# Designing a minibinder against a bacterial rhodanese-related sulfurtransferase

Target sequence: MDQLAALSEWYRAQCDGDWEHHYGIRIETCDNPGWIVRIDLTGTALASRRFVPIANHIGADGHPIGSQWLDCSVESGVWRGAGDESKLTAILDAFLTWTAQPA

Starting binder sequence: QSIEEFKEYLEKTKAIYRKMPPPEDHELTAGIALNQQMGVKSLDALEEYFKNNPEHYKLFLEAVEELKAEQ

The target is a bacterial rhodanese-related sulfurtransferase, and the binder is a helical protein of 71 residues. The site includes the target's N-terminus, a stretch of loop and strand from Phe51 to Ile58, and the helix bearing Thr89 through Ala100, with Gln101 and Pro102 just beyond. The binder's first helix and following loop lie against that helix and the N-terminus, its second helix bridges the site, and its third begins beside the strand.

Every structure and binding effect described here is computed, not measured. Each design mutates the template, the best binder so far, and is compared with it.

## Design 1

The binder's asparagine 35, in helix 2, changes to glutamine. The asparagine only grazes target Val52.

The modelled interaction gets much stronger, and this design becomes the template. Gln35 hydrogen-bonds to the backbone of target Pro53 and packs against Ile54, although binder Gln37 loses its hydrogen bond to target Gln101. The extra methylene probably brings the amide within reach of the backbone.

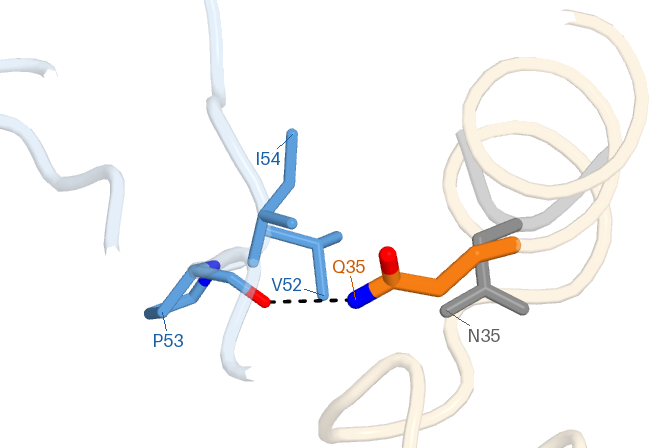
Asparagine 35 to glutamine beside Val52, Pro53 and Ile54, with the old side chain gray, the new one orange and target residues blue. Each close-up shows one of several predicted models, with close polar atoms joined by dashes; the discussion ignores those that don't recur across predictions.

## Design 2

Isoleucine 16 changes to valine and proline 23 to methionine. Ile16, in helix 1, rests on target Gln101 and Pro102, while Pro23, in the following loop, brushes Gln3 and Asp93.

Predicted affinity is lower. Val16 meets target Thr97, Ala100 and Gln101 but misses Pro102, and Met23 packs on Asp93. Binder Glu24 leaves target Thr89. Either a shorter side chain or a looser loop could be responsible.

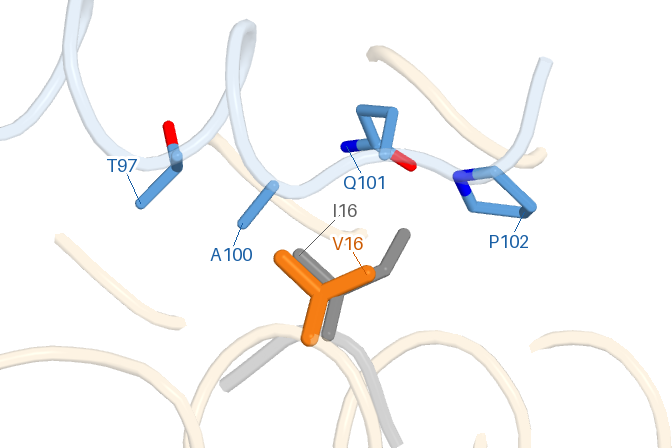
Isoleucine 16 to valine, with target Thr97, Ala100, Gln101 and Pro102.

## Design 3

Glutamate 24 changes to aspartate and threonine 29 to glutamine. The loop residue Glu24 packs on target Thr89, and Thr29, in helix 2, lightly touches Asp93 and Thr97.

The pair is computed to be unfavorable. Gln29 packs against target Asp93, but Asp24 hardly reaches Thr89. The lost reach may outweigh the gain, though the two effects cannot be separated.

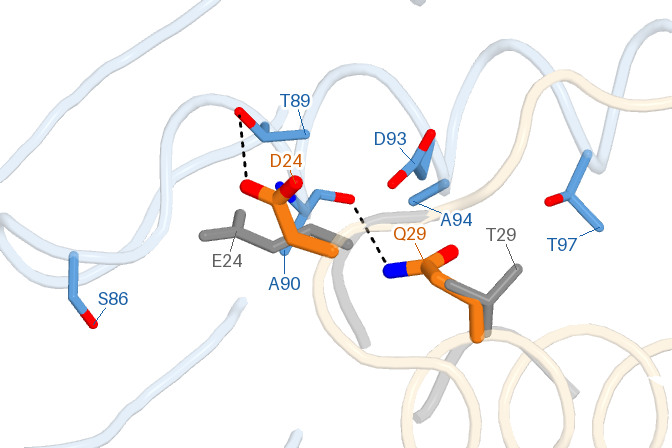
Glutamate 24 to aspartate and threonine 29 to glutamine, near target Thr89, Asp93 and Thr97.

## Design 4

Glutamine 37 and phenylalanine 50 each change to leucine. Gln37, in helix 2, skims target Gln101, and Phe50, in helix 3, makes no lasting contact with the target.

The modelled interaction gets stronger, so both mutations enter the template. Neither leucine touches the target consistently, and the contacts do not explain the gain. Leucine favors helices, so an effect within the binder is possible.

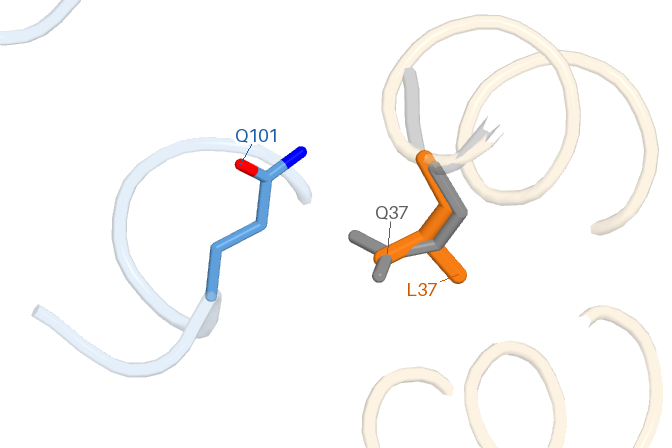
Glutamine 37 to leucine, with target Gln101.

## Design 5

Glutamate 47, in helix 3, changes to threonine. The glutamate lies at the fringe of target Asn56 and His57.

Predicted affinity falls. Thr47 has no persistent target contact. It may be too short to continue a weak polar interaction, and its β-branching is less suited to a helix.

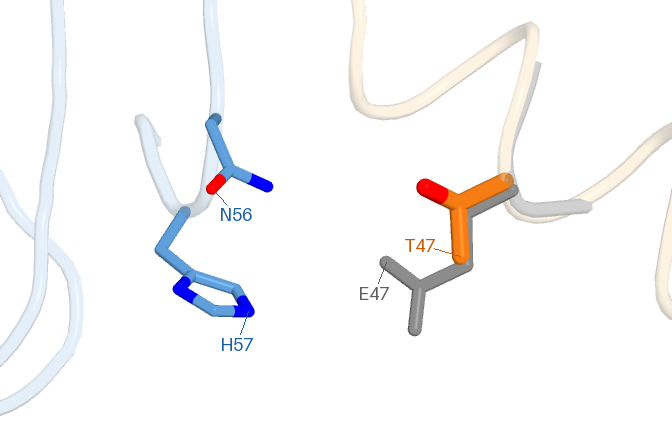
Glutamate 47 to threonine, with target Asn56 and His57.

## Design 6

Leucine 43, at the start of helix 3, changes to methionine. The leucine packs on target Ile54 and Asn56, and its backbone hydrogen-bonds to that of Ala55.

The modelled interaction gets weaker. Met43 retains only the packing on target Asn56. Both side chains are hydrophobic, which suggests that leucine's branched shape helps seat this segment against the strand.

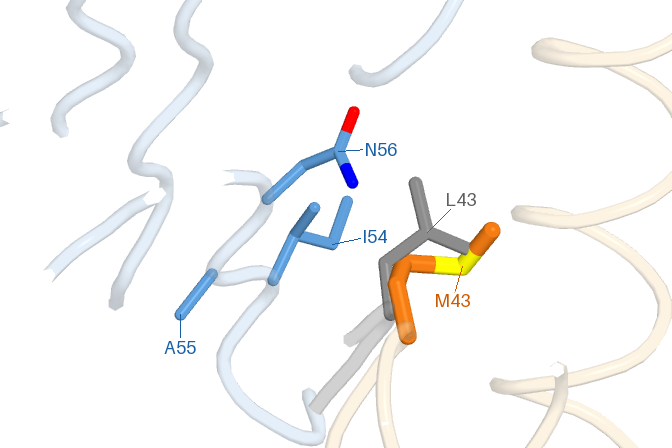
Leucine 43 to methionine, with target Ile54, Ala55 and Asn56.

## Design 7

Methionine 20 changes to asparagine and leucine 43 to histidine. Met20, in the loop after helix 1, lies on target Asp93, Leu96 and Thr97, while Leu43 sits against Ile54, Ala55 and Asn56.

Predicted affinity is far lower. Asn20 makes only glancing contacts, and His43 keeps just target Asn56. The loop shifts, and binder Pro22 loses its backbone hydrogen bond to target Gln3. Both mutations put polar groups where nonpolar ones packed, and either could be costly.

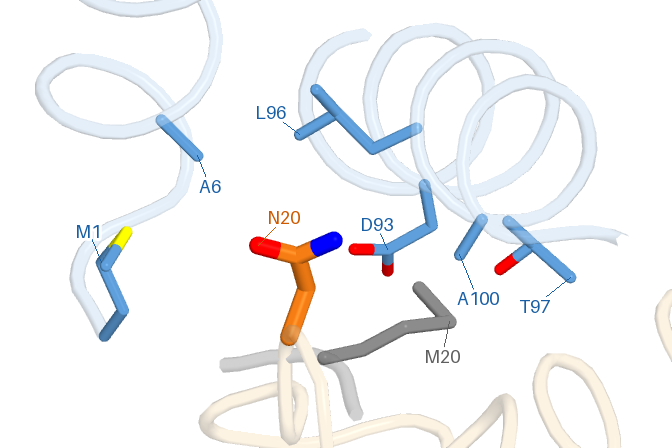
Methionine 20 to asparagine, with target Ala6, Asp93, Leu96, Thr97 and Ala100.

## Design 8

Methionine 20 changes to serine and threonine 29 to tyrosine. Met20 covers target Asp93, Leu96 and Thr97, and Thr29 just reaches Asp93 and Thr97.

This combination is computed to be strongly unfavorable. No reliable bound arrangement emerges, so new contacts cannot be assigned. Serine might leave a gap, or tyrosine might crowd the target helix.

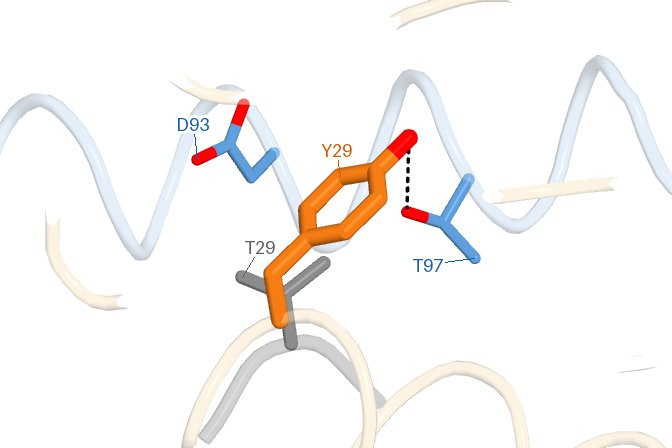
Threonine 29 to tyrosine, with target Asp93 and Thr97.

## Design 9

Glutamate 47, which lightly touches target Asn56 and His57, changes to lysine.

The modelled interaction gets much weaker. Lys47 grazes the same residues, so contacts alone do not account for the drop. Together with the threonine result, it suggests that negative charge is useful here and positive charge especially costly.

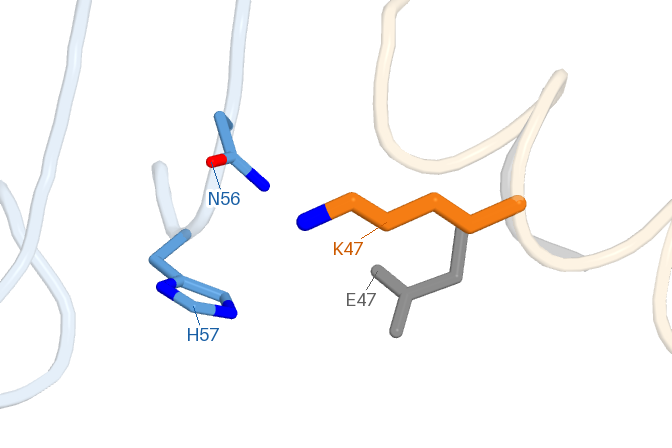
Glutamate 47 to lysine, with target Asn56 and His57.

## Design 10

Isoleucine 16 changes to glutamine. In the present template, the isoleucine packs on target Thr97 and Gln101.

Predicted affinity drops sharply. Gln16 hydrogen-bonds to the backbone of target Thr97 and packs on Ala100 and Gln101, but binder Lys19 loses its hydrogen bond to the Ala100 backbone. The new bond probably cannot repay that loss and the cost of stripping water from an amide.

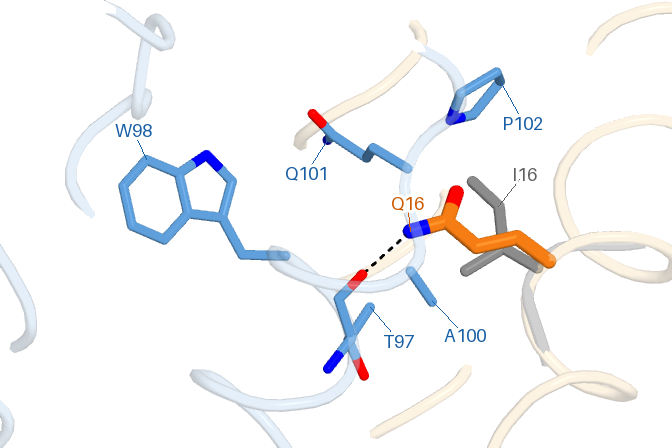
Isoleucine 16 to glutamine, with target Thr97, Ala100 and Gln101.

## Design 11

Isoleucine 16, against target Thr97 and Gln101, changes to its isomer leucine.

The mutation is computed to be unfavorable. Leu16 keeps both contacts and adds target Ala100, but binder Lys19 stops packing on Ala100 and binder Met20 on Asp93. Moving the branch point appears to disturb the neighbors, so shape seems to matter as well as hydrophobicity.

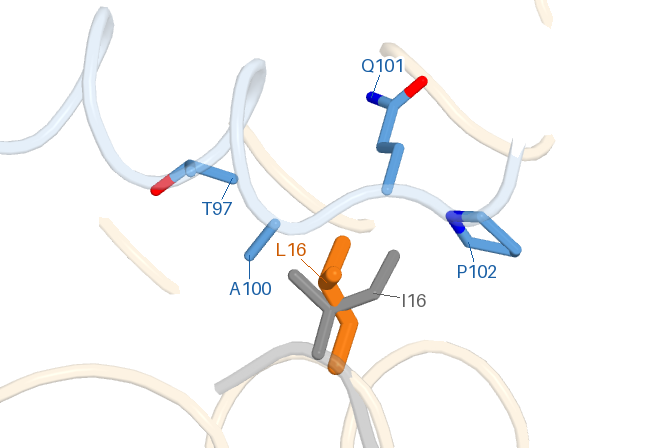
Isoleucine 16 to leucine, with target Thr97, Ala100 and Gln101.

## Design 12

Leucine 43 changes to histidine and aspartate 44 to serine. Leu43 packs on target Ile54 and Asn56. Asp44 packs on and hydrogen-bonds to Asn56, and also bonds to the backbone of His57 and Ile58. Both binder residues make backbone hydrogen bonds with target Ala55.

The modelled interaction weakens greatly. His43 holds only target Asn56, Ser44 has no stable contact, and binder Ser42 leaves target Ala55. The grip on the strand largely disappears, though neither mutation can be blamed alone.

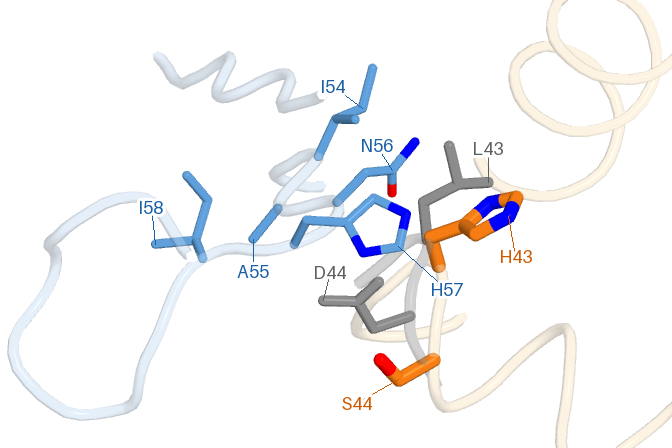
Leucine 43 to histidine and aspartate 44 to serine, along target Ile54 through Ile58.

## Design 13

Serine 42 changes to proline and leucine 43 to lysine. Ser42, in the loop before helix 3, packs on target Ala55, and Leu43 on Ile54 and Asn56.

The result is a much lower predicted affinity. Pro42 only brushes target Pro53, Lys43 disengages, and binder Asp44 loses its hydrogen bonds to target Ala55 and Asn56. Proline may distort the turn, or lysine's charge may be unwelcome beside target Ile54.

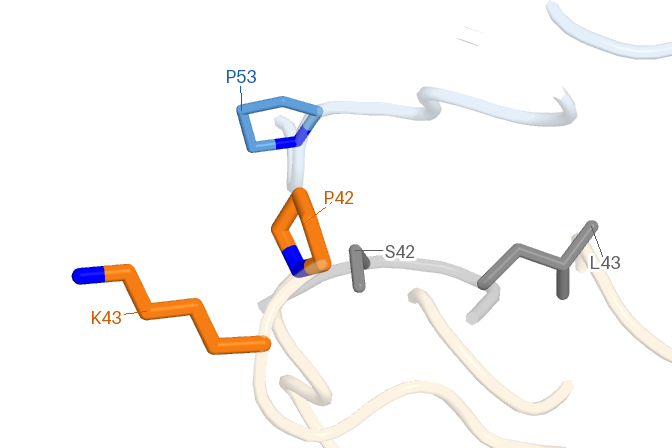
Serine 42 to proline and leucine 43 to lysine near target Pro53, with the old binder laid onto the new pose.

## Design 14

Aspartate 44 changes to arginine. The aspartate hydrogen-bonds along the target from Ala55 to Ile58.

The substitution is computed to be highly unfavorable. Arg44 finds no lasting partner, and binder Ser42 and Leu43 both lose their hold on target Ala55. A short carboxylate can accept hydrogen bonds from backbone NH groups, whereas arginine is a long donor, which probably explains why the network fails.

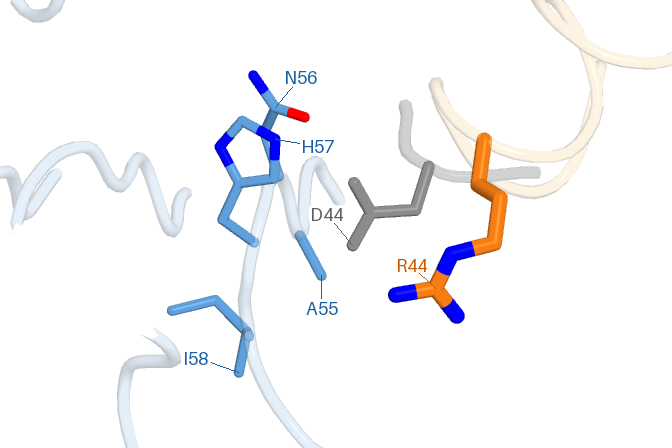
Aspartate 44 to arginine, with target Ala55, Asn56, His57 and Ile58.

## Design 15

Glutamine 36, in helix 2, changes to lysine. The glutamine packs on target Phe51 and Val52 and hydrogen-bonds to the Val52 backbone.

Predicted affinity is much lower, and the complex cannot be modelled with confidence. A plausible reason is that a charged amine cannot replace a neutral amide beside these hydrophobic residues.

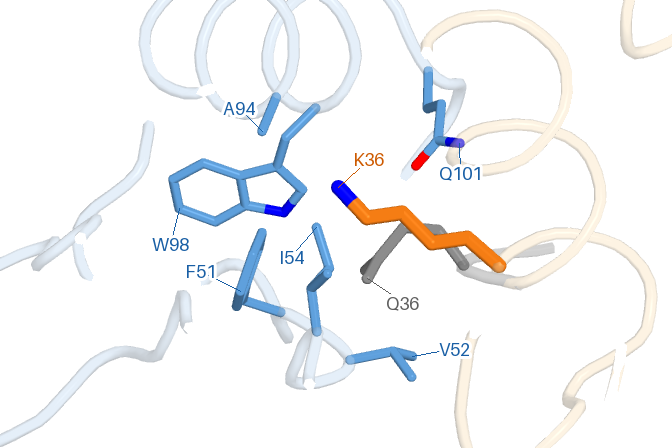
Glutamine 36 to lysine, with target Phe51, Val52 and Ile54.

## Design 16

Methionine 20, lying across target Asp93, Leu96 and Thr97, changes to tyrosine.

Predicted affinity is essentially unchanged, and the template keeps methionine. Tyr20 packs on target Ala6, Leu96 and Ala100. Binder Pro21 gains a backbone hydrogen bond to target Gln3 but loses packing, and binder Lys19 loses its bond to target Ala100. The patch seems to accept another large, mostly nonpolar side chain, with gains and losses balancing.

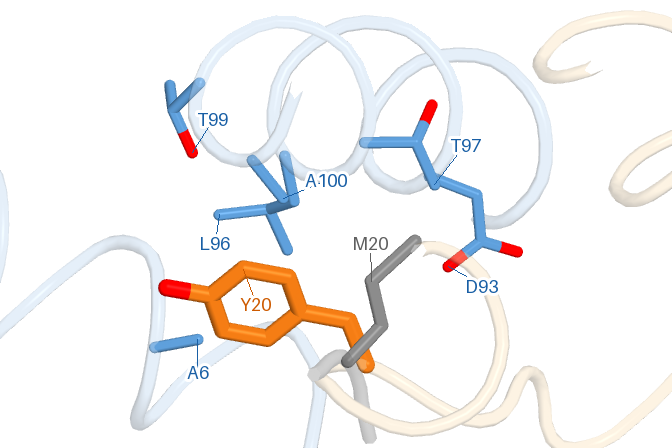
Methionine 20 to tyrosine, with target Ala6, Asp93, Leu96, Thr97 and Ala100.

## Design 17

Glutamine 35, hydrogen-bonded to the backbone of target Pro53, changes to tyrosine.

The modelled interaction becomes far weaker. Tyr35 packs on target Val52 and hydrogen-bonds to the backbone from Val52 to Ile54. However, binder Ile32, Ser42 and Leu43 lose their packing on target Ala94, Ala55 and Ile54, respectively. The ring probably props the surfaces apart, so a well-connected residue can still harm the whole interface.

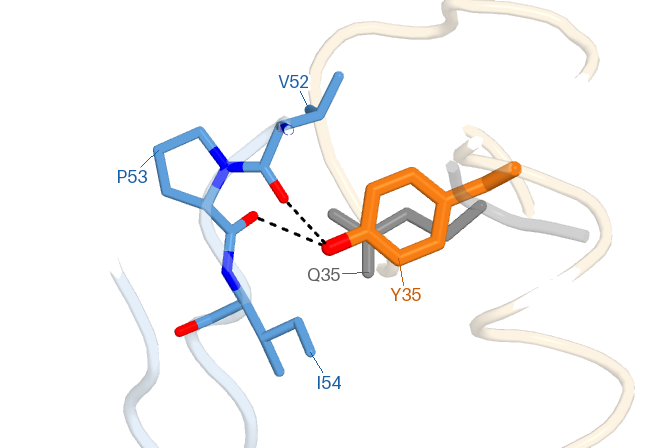
Glutamine 35 to tyrosine, with target Val52, Pro53 and Ile54.

## Design 18

Glutamine 36, which packs on target Phe51 and Val52 and bonds to the latter's backbone, changes to aspartate.

Predicted affinity falls steeply. Asp36 still touches target Val52 and now hydrogen-bonds to Gln101, but it loses Phe51 and the backbone bond. With lysine also unfavorable, the position appears to prefer a neutral amide to either charge.

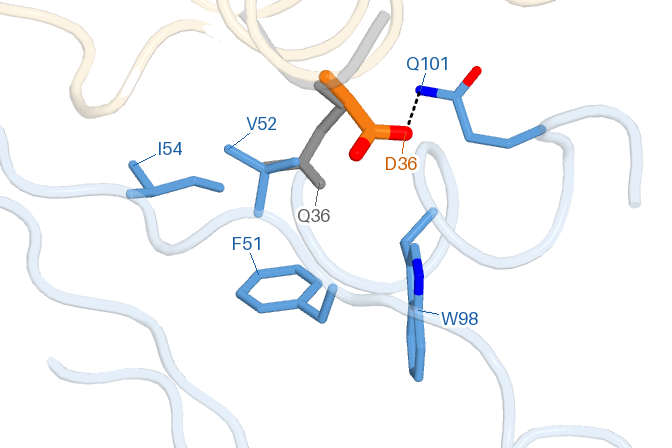
Glutamine 36 to aspartate, with target Phe51, Val52 and Gln101.

## Design 19

Alanine 33, in helix 2, changes to isoleucine. The alanine scarcely reaches target Thr97.

The mutation is computed to be favorable and joins the template. Ile33 packs on target Thr97, probably filling space that alanine leaves open. Nearby, binder Met20 trades target Asp93 for Ala100, and binder Pro23 settles on Asp93.

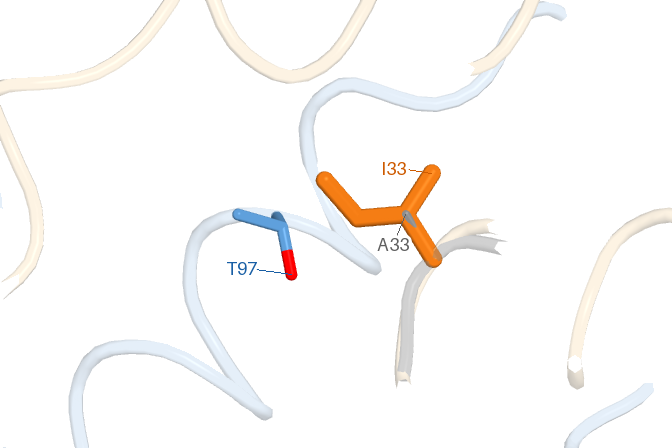
Alanine 33 to isoleucine, with target Thr97.

## What the target wants from a binder

Design 19 is the best overall, with a confidently modelled interface and a much higher predicted affinity than the starting binder. It carries alanine 33 to isoleucine, asparagine 35 to glutamine, glutamine 37 to leucine and phenylalanine 50 to leucine.

Final binder sequence: QSIEEFKEYLEKTKAIYRKMPPPEDHELTAGIILQQLMGVKSLDALEEYLKNNPEHYKLFLEAVEELKAEQ

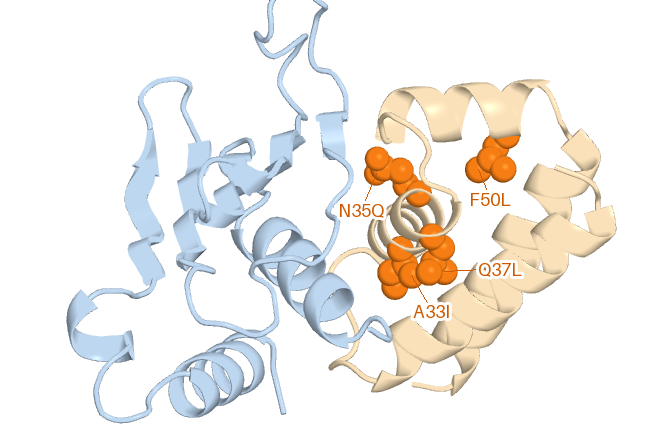
The final complex, with the target pale blue, the binder pale orange and the side chains that differ from the start as orange spheres.

Along the target's C-terminal helix, the predictions favor well-fitted nonpolar side chains: isoleucine at binder positions 16 and 33, both on target Thr97, and methionine or tyrosine at 20, over Leu96. Binder Ile32, never varied, bridges target Ile54 and Ala94.

Along the target's Phe51 to Ile58 stretch, they favor binder groups that reach the backbone without crowding it. Glutamines at 35 and 36 bond to target Pro53 and Val52, binder Leu43 packs on target Ile54, and binder Asp44 ties into target Ala55 through His57, with glutamate preferred at binder position 47. The leucines at 37 and 50 are favored as a pair, for reasons the contacts leave open.

The predictions argue against positive charge at binder positions 44 and 47, either charge at 36, a bulky ring at 35 and a polar residue at 16. Even conservative replacements of Ile16 and Leu43 lower predicted affinity, and new contacts are best sought where they leave the neighboring ones largely intact.